Designing an antibody Fv against a Myxococcus acyl carrier protein

The site on this Myxococcus acyl carrier protein poses a problem of mixed chemistry. Acidic side chains sit next to valines on a largely helical surface, with arginines at one edge. A binder has to cover the hydrophobic groups without stripping water from charges that it cannot pair. The structures and binding outcomes described here all come from computation, and none has been measured.

Target sequence: MTDEQIRGVVHQSIVRVLPRVRSNEIAGHLNLRELGADSVDRVEILTSILDSLRLQKTPLAKFADIRNIDALVAFLAGEVAGG

Starting Fv: VH: EVQLVESGGGLVQPGGSLRLSCAASGFTISGLSFSWVRQAPGKGLEWVANIKHDGSQKYYLDSLKGRFTISRDNAKNSLYLQMNSLRAEDTAVYYCARARNKTLILLYPWGQGTLVTVSS VL: DIQMTQSPSSLSASVGDRVTITCRASQGINNKLAWYQQKPGKAPKLLLYAADILFSGVPSRFSGSGSGTDFTLTISSLQPEDFATYYCQQGYGNPFTFGQGTKVEIK

The predicted pose of the binder on its target:
Amino acid sequence: MTDEQIRGVVHQSIVRVLPRVRSNEIAGHLNLRELGADSVDRVEILTSILDSLRLQKTPLAKFADIRNIDALVAFLAGEVAGG
Amino acid sequence: EVQLVESGGGLVQPGGSLRLSCAASGFTISGLSFSWVRQAPGKGLEWVANIKHDGSQKYYLDSLKGRFTISRDNAKNSLYLQMNSLRAEDTAVYYCARARNKTLILLYPWGQGTLVTVSS
Amino acid sequence: DIQMTQSPSSLSASVGDRVTITCRASQGINNKLAWYQQKPGKAPKLLLYAADILFSGVPSRFSGSGSGTDFTLTISSLQPEDFATYYCQQGYGNPFTFGQGTKVEIK
Repeated sequence: MTDEQIRGVVHQSIVRVLPRVRSNEIAGHLNLRELGADSVDRVEILTSILDSLRLQKTPLAKFADIRNIDALVAFLAGEVAGG
Repeated sequence: EVQLVESGGGLVQPGGSLRLSCAASGFTISGLSFSWVRQAPGKGLEWVANIKHDGSQKYYLDSLKGRFTISRDNAKNSLYLQMNSLRAEDTAVYYCARARNKTLILLYPWGQGTLVTVSS
Repeated sequence: DIQMTQSPSSLSASVGDRVTITCRASQGINNKLAWYQQKPGKAPKLLLYAADILFSGVPSRFSGSGSGTDFTLTISSLQPEDFATYYCQQGYGNPFTFGQGTKVEIK
């Protein structure tokens, strides 16, 4: 998968969980809390992304240091390639 | 502060009707799913009903179908439970809760509950 | 309906004890299990979800494990404020169902 396809999955998962967020509002420098996610929303978004990418075995602890959406996309690209 | 507050409980005779309300504050209910859960005195928790994010899909405990109706009013930021043909076994504290029922499955936050007593 | 069976129904323990509560589903529910704490006169409070994810602000002495049909809630060092009834809840199938509850009393 390309980074653009992975970013699309990330955006779709965010919009699905946070219905007041539009895809064009998801800037790469933002984090999920800045987009309005609470702690449960964050887990739901990450789980939705991992399900969509068929990475369900990835421990959520690996995402503890992800600072923003760009970093999230980059991390996921590495996971997809390694798997 | 994120909060759900139930109201409309009280004493009602068997066969009567009651409408419960659940008002949300600190967040907008539009796009979110909700459940009603009840607890009879001294008993465990029982799921009653769920309403999906757009209000078009509603689910009920089978024994309550036809008697209870869940609804929402997004403009008033509120959920409702219409209870008809009430029976003594419906006596319980009724809680509303936000349902996560897409990827995750859980109930959070919860209201503090409203007591319904069905008695002669 | 998916039946959820908790064990034990009640227990007494001393402050500092390790407490284990089990929950068994009548069929596989993957990891679609949440744990709640309820104190008398209060609404249930979320402790864990997805079997082993600790809810924000819940003390780390609480932990969960399990998948499929057998699940465990553990309190590693019981504190006086942990007196409560604990419920598991499955959301894999409709209707959502709860275990019968486990009452924890502090000696």

Numbering is sequential along each chain. Binder residues are marked VH or VL, and unmarked residues belong to the target.

In the starting model, CDR-H3 makes most of the contacts. VH Arg98 forms a salt bridge with Asp41, while VH Arg100 pairs with Asp38 and Asp41 and lies against Val40. VH Lys102 and VH Thr103 hydrogen-bond to Arg16, and the threonine also meets Thr47. VH Leu104 covers Val43 and Glu44. VH Leu106, VL Tyr49 and VL Phe55 gather around Val40, with the tyrosine reaching Val43 as well. From CDR-H1, VH Thr28 rests against Arg20.

Each trial makes one substitution in the baseline, meaning the best design so far, and is judged against it.

Trial 1. VL Phe55→His in the binder is predicted to strengthen binding to the target. The phenylalanine, in CDR-L2, lies against Val40, whereas the smaller, more polar histidine only grazes Ser39 and Val40. The new contacts appear in CDR-H3, where VH Thr103 now meets Glu44 and VH Leu104 makes a backbone hydrogen bond to it. One reading is that a smaller ring lets the target settle more closely against that loop. The histidine joins the baseline.

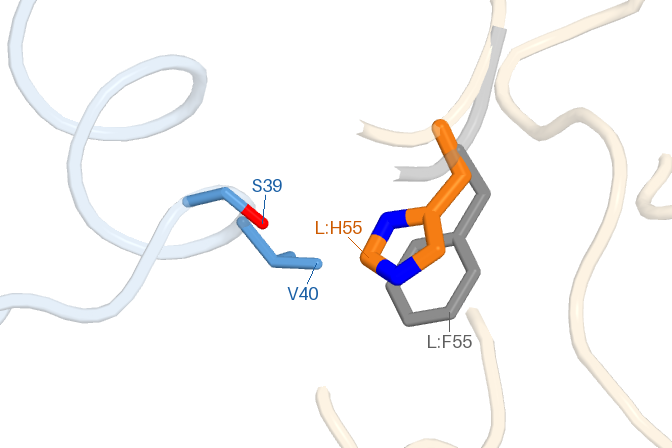
VL Phe55→His beside Ser39 and Val40, with the old side chain in gray, the new one in orange and target residues in blue. Only one of the repeated predictions is pictured each time, with dashes for its possible hydrogen bonds; a bond that most other predictions lack is treated as absent in the text.

Trial 2. With VH Lys102→Gly, the binder is expected to hold the target more loosely. The lysine, in CDR-H3, hydrogen-bonds to the backbone of Arg16; glycine loses that bond and only brushes Glu44. Its neighbors suffer too: VH Thr103 comes away from Glu44 and Thr47, and VH Leu104 loses its backbone hydrogen bond. Removing an anchor while adding flexibility probably unsettles this stretch of the loop. The lysine stays.

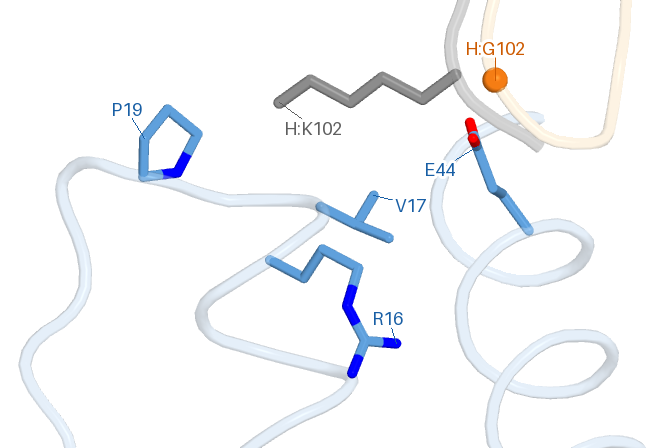
VH Lys102→Gly with Arg16, Val17, Pro19 and Glu44.

Trial 3. If VH Gly31→Ile is made, predicted binding is far worse. This CDR-H1 glycine makes only glancing contact with Pro19, in a loop of the target. With isoleucine, the complex cannot be modelled reliably, so there are no new contacts to interpret. Glycine can adopt backbone angles that are costly for other residues, and CDR-H1 may depend on that freedom. The baseline is unchanged.

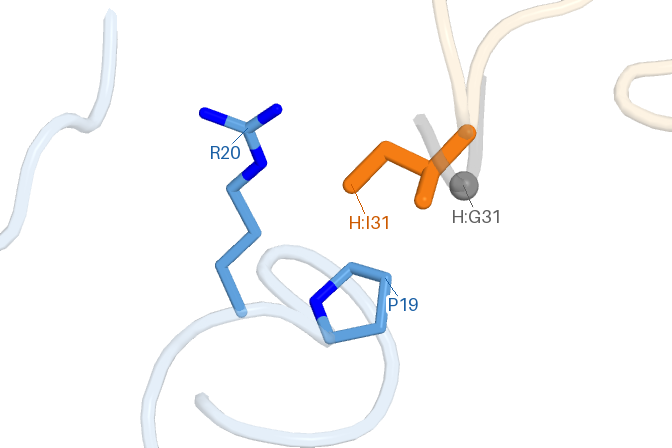
VH Gly31→Ile near Pro19 and Arg20.

Trial 4. VH Gly31→Arg weakens computed binding. Where glycine hardly reaches the target, arginine hydrogen-bonds to the backbone of Pro19 and lies along Pro19 and Arg20. Meanwhile, VH Leu106 loses its contact with Val40. The added contacts may repay only part of the cost of replacing glycine, and they bring a positive charge close to Arg20. More contact at one position need not make a better interface, and the substitution is dropped.

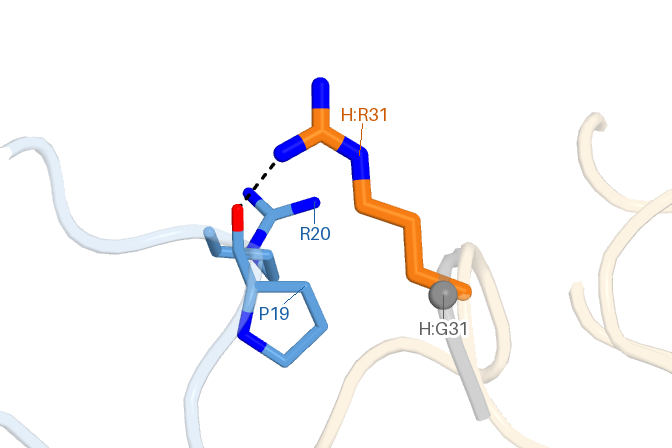
VH Gly31→Arg alongside Pro19 and Arg20.

Trial 5. Carrying VH Ser56→Asn, the binder is predicted to hold the target about as tightly as the baseline does. Neither residue at this CDR-H2 position makes a lasting contact with the target. Exchanging small polar side chains away from the interface plausibly changes little, and the serine is kept.

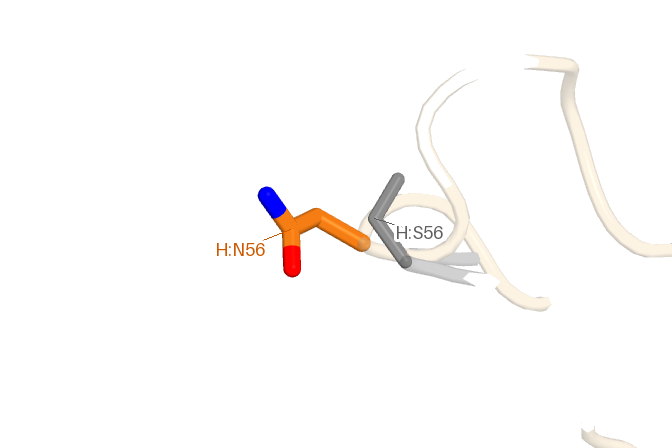
VH Ser56→Asn, with no target residue close enough to be drawn.

Trial 6. If VH Leu104→Asn is made, the binder is expected to bind much less well. The CDR-H3 leucine covers Val43 and Glu44 and makes a backbone hydrogen bond to the latter. The asparagine variant has no dependable bound arrangement. Although similar in size, its amide needs hydrogen-bond partners and is probably a poor match for the valine and the carbon stem of the glutamate. The leucine remains.

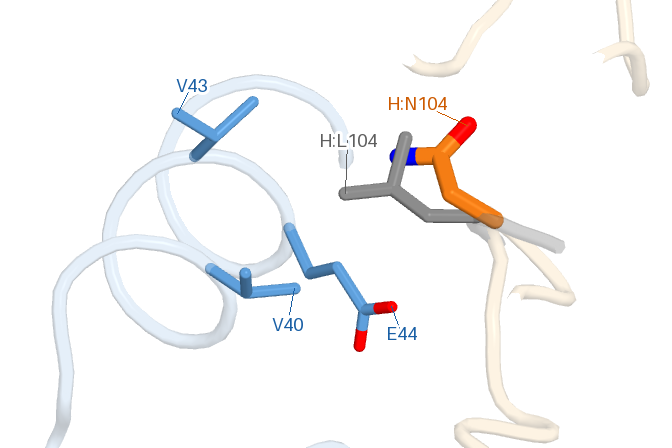
VH Leu104→Asn with Val40, Val43 and Glu44.

Trial 7. VH Gly31→Ala is predicted to weaken binding sharply. A single methyl group is added at the light contact with Pro19, yet the target can no longer be placed with confidence. Because the much larger arginine does less harm, bulk alone is an unlikely cause. A backbone preference for glycine would fit alanine, isoleucine and arginine alike, with arginine partly compensating through its hydrogen bond. The glycine is retained.

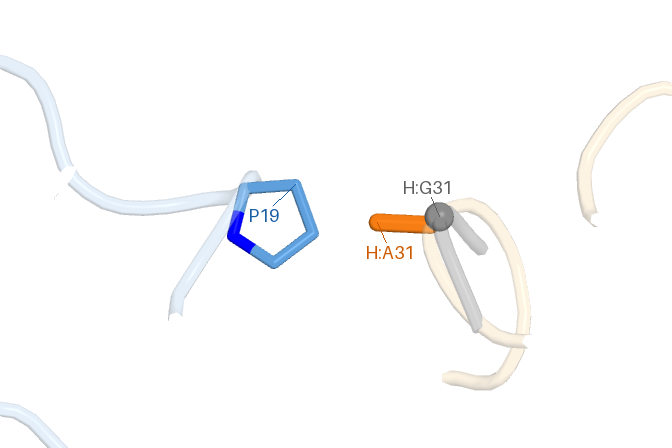
VH Gly31→Ala near Pro19, with the variant laid onto the earlier design's pose.

Trial 8. With VH Arg100→Leu, the modelled grip on the target is far looser. The CDR-H3 arginine suits this mixed surface, forming salt bridges with Asp38 and Asp41 while lying against Val40. The leucine variant yields no trustworthy complex. Leucine could in principle cover the valine, but it offers nothing to the carboxylates, which likely accounts for the loss. The baseline keeps its arginine.

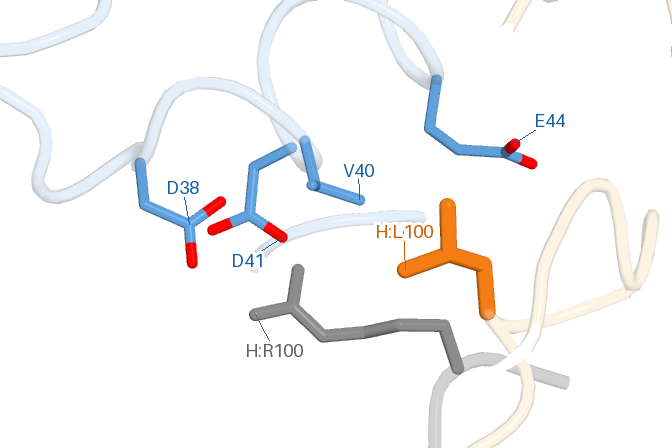
VH Arg100→Leu with Asp38, Val40, Asp41 and Glu44.

Trial 9. If VH Leu104→Tyr is made, predicted binding is much worse. The leucine's fit against Val43 and Glu44, with its backbone hydrogen bond, gives way to a complex too uncertain to read. Tyrosine has ample hydrophobic surface, but its ring is long and flat. Taken with the asparagine result, this suggests that both shape and nonpolar character matter here. The substitution is set aside.

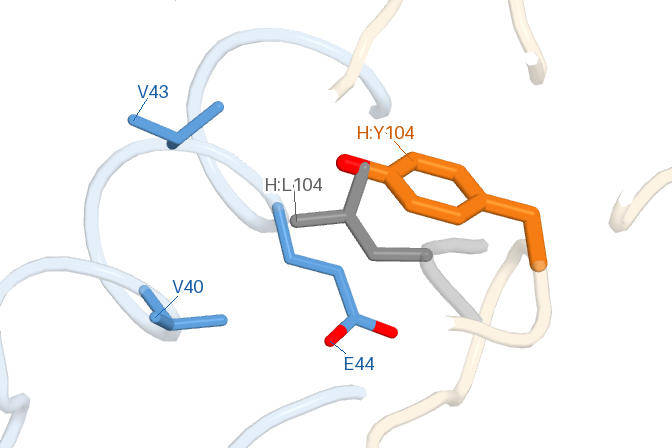
VH Leu104→Tyr beside Val40, Val43 and Glu44.

Trial 10. VL Pro95→Arg strengthens predicted binding. Neither the proline nor the arginine at this CDR-L3 position is in stable contact with the target, so the contacts do not explain the gain. Added positive charge might attract the acidic site from a distance, or removing proline might relax the loop, but both ideas are conjecture. The arginine is carried forward alongside VL His55.

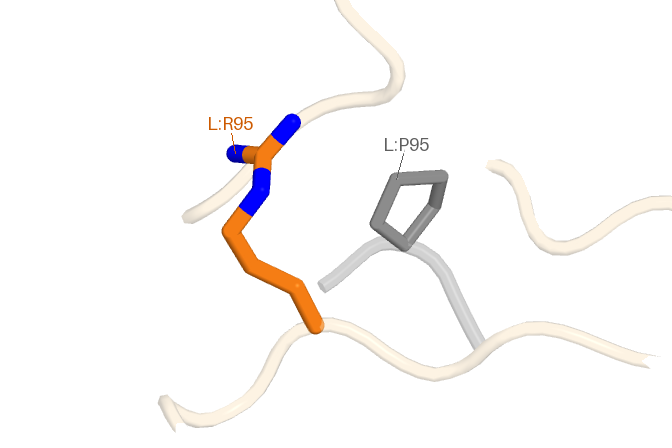
VL Pro95→Arg, with no target residue near enough to show.

Trial 11. With VL Ser56→Met, the binder is expected to hold the target much as the baseline does. The CDR-L2 serine just reaches Ser39, and the longer methionine rests against it. Covering a small polar residue with a flexible hydrophobic chain probably earns little. The serine stays in place.

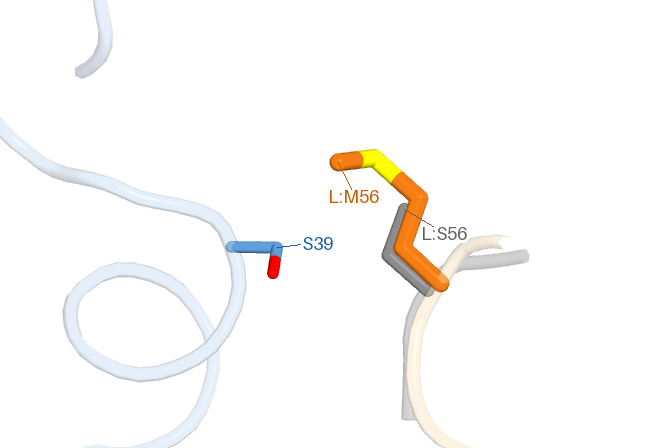
VL Ser56→Met next to Ser39.

Trial 12. If VH Ile105→Gly is made, the binder is predicted to bind far better. Neither residue has a persistent contact with the target, but the interface rearranges around this CDR-H3 position. VH Arg98 gains a salt bridge with Glu44 and a hydrogen bond to the backbone of Val17, and VH Arg100 comes to lie against Glu44. In exchange, VH Thr28 leaves Arg20, VH Lys102 loses its hydrogen bond to Arg16, and VH Thr103 leaves Thr47. Glycine may let the loop adopt a shape that seats the arginines better among the acids, outweighing the losses at the periphery. It enters the baseline.

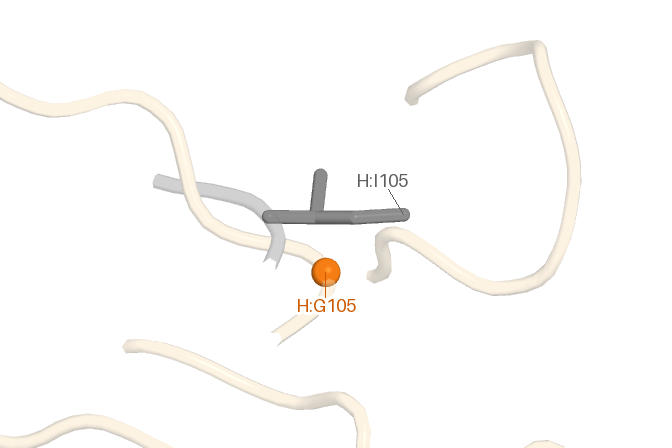
VH Ile105→Gly, with no target residue within drawing range.

Trial 13. VH Leu104→Pro greatly weakens computed binding. In the updated baseline, the leucine still covers Val43 and Glu44, whereas proline leaves the bound arrangement in doubt. Proline is nonpolar, but it has little reach and restricts the backbone right beside VH Gly105. Like asparagine and tyrosine, it presumably cannot reproduce the leucine's fit, and it is not adopted.

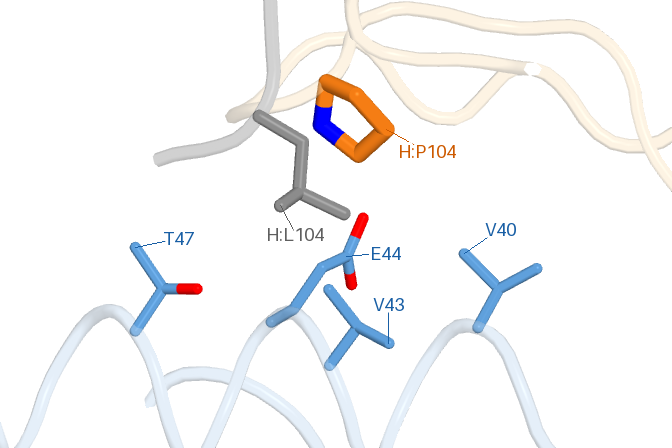
VH Leu104→Pro with Val40, Val43, Glu44 and Thr47.

Trial 14. With VH Arg98→Tyr, the binder is predicted to hold the target far more loosely. At the base of CDR-H3, the arginine bridges Asp41 and Glu44 and hydrogen-bonds to the backbone of Val17. Tyrosine keeps none of these bonds and merely skims Val17 and Glu44. A neutral ring with one hydroxyl appears unable to replace a charged group that donates hydrogen bonds in several directions. The arginine is kept.

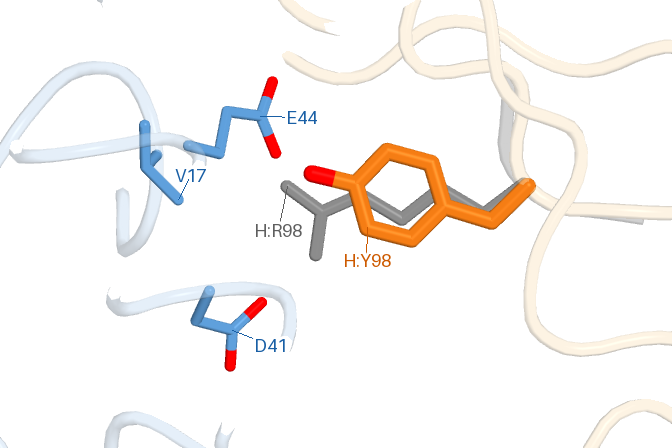
VH Arg98→Tyr with Val17, Asp41 and Glu44.

Trial 15. If VL Tyr49→Trp is made, binding is expected to be far worse. This framework tyrosine lies against Val40 and Val43, and so does the tryptophan, so the contacts alone do not account for the drop. The larger ring may fit the same surface less well or crowd the neighboring loops. The baseline stands.

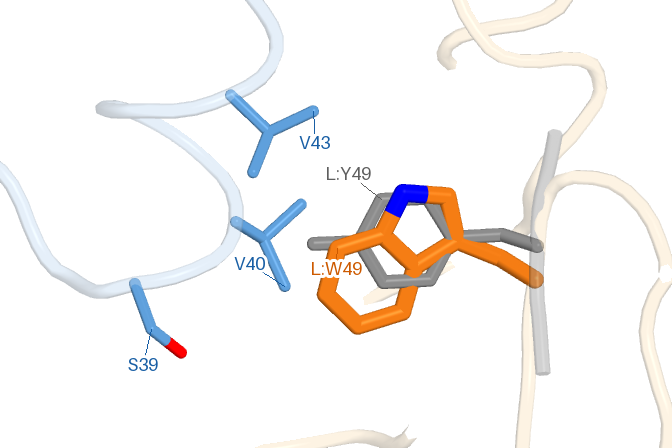
VL Tyr49→Trp beside Ser39, Val40 and Val43.

Trial 16. VL Tyr49→Lys is predicted to weaken binding severely. The tyrosine's contact with Val40 and Val43 is replaced by no reliably modelled interface. Although the site is acidic, this position faces valines, which offer a lysine no countercharge. Together with the tryptophan result, this suggests a need for a nonpolar face of about tyrosine's size. The tyrosine remains.

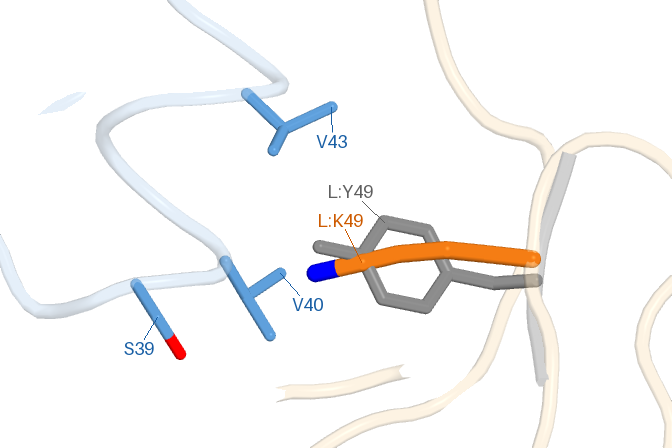
VL Tyr49→Lys with Ser39, Val40 and Val43, the variant laid onto the earlier design's pose.

The best design overall comes from trial 12 and combines VL Phe55→His, VL Pro95→Arg and VH Ile105→Gly. It is predicted to bind far better than the starting Fv, and its interface is modelled with confidence.

Final Fv: VH: EVQLVESGGGLVQPGGSLRLSCAASGFTISGLSFSWVRQAPGKGLEWVANIKHDGSQKYYLDSLKGRFTISRDNAKNSLYLQMNSLRAEDTAVYYCARARNKTLGLLYPWGQGTLVTVSS VL: DIQMTQSPSSLSASVGDRVTITCRASQGINNKLAWYQQKPGKAPKLLLYAADILHSGVPSRFSGSGSGTDFTLTISSLQPEDFATYYCQQGYGNRFTFGQGTKVEIK

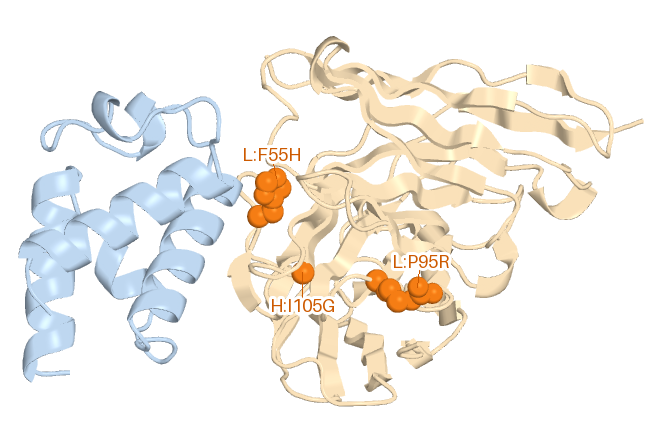
The whole final complex, with the target in pale blue, the binder in pale orange and side chains that differ from the start as orange spheres.

The predictions favor a binder that pairs the target's acids while covering the valines beside them. Arginines suit VH 98 and VH 100, both of which form salt bridges with Asp41 and Glu44 in the final model, with VH Arg98 also bonding to the Val17 backbone. The hydrophobic patch calls for leucine at VH 104, against Val43 and Glu44, and tyrosine at VL 49, against Val40 and Val43. VH Tyr108 adds cover over Val40, VH Thr103 hydrogen-bonds to Glu44 and VH Leu32 rests on Pro19, though no trial tests these positions.

Around that core, the predictions favor glycine at VH 31 and VH 105, histidine at VL 55 and arginine at VL 95, none of which makes much direct contact. They argue against neutralizing the central arginines, changing the shape or polarity of the residues over the valines, and replacing VH Gly31 to reach the target's loop. Glycine is not a general remedy either: it helps at VH 105 but costs predicted affinity at VH 102, where it removes a side chain that engages the target in the baseline tested.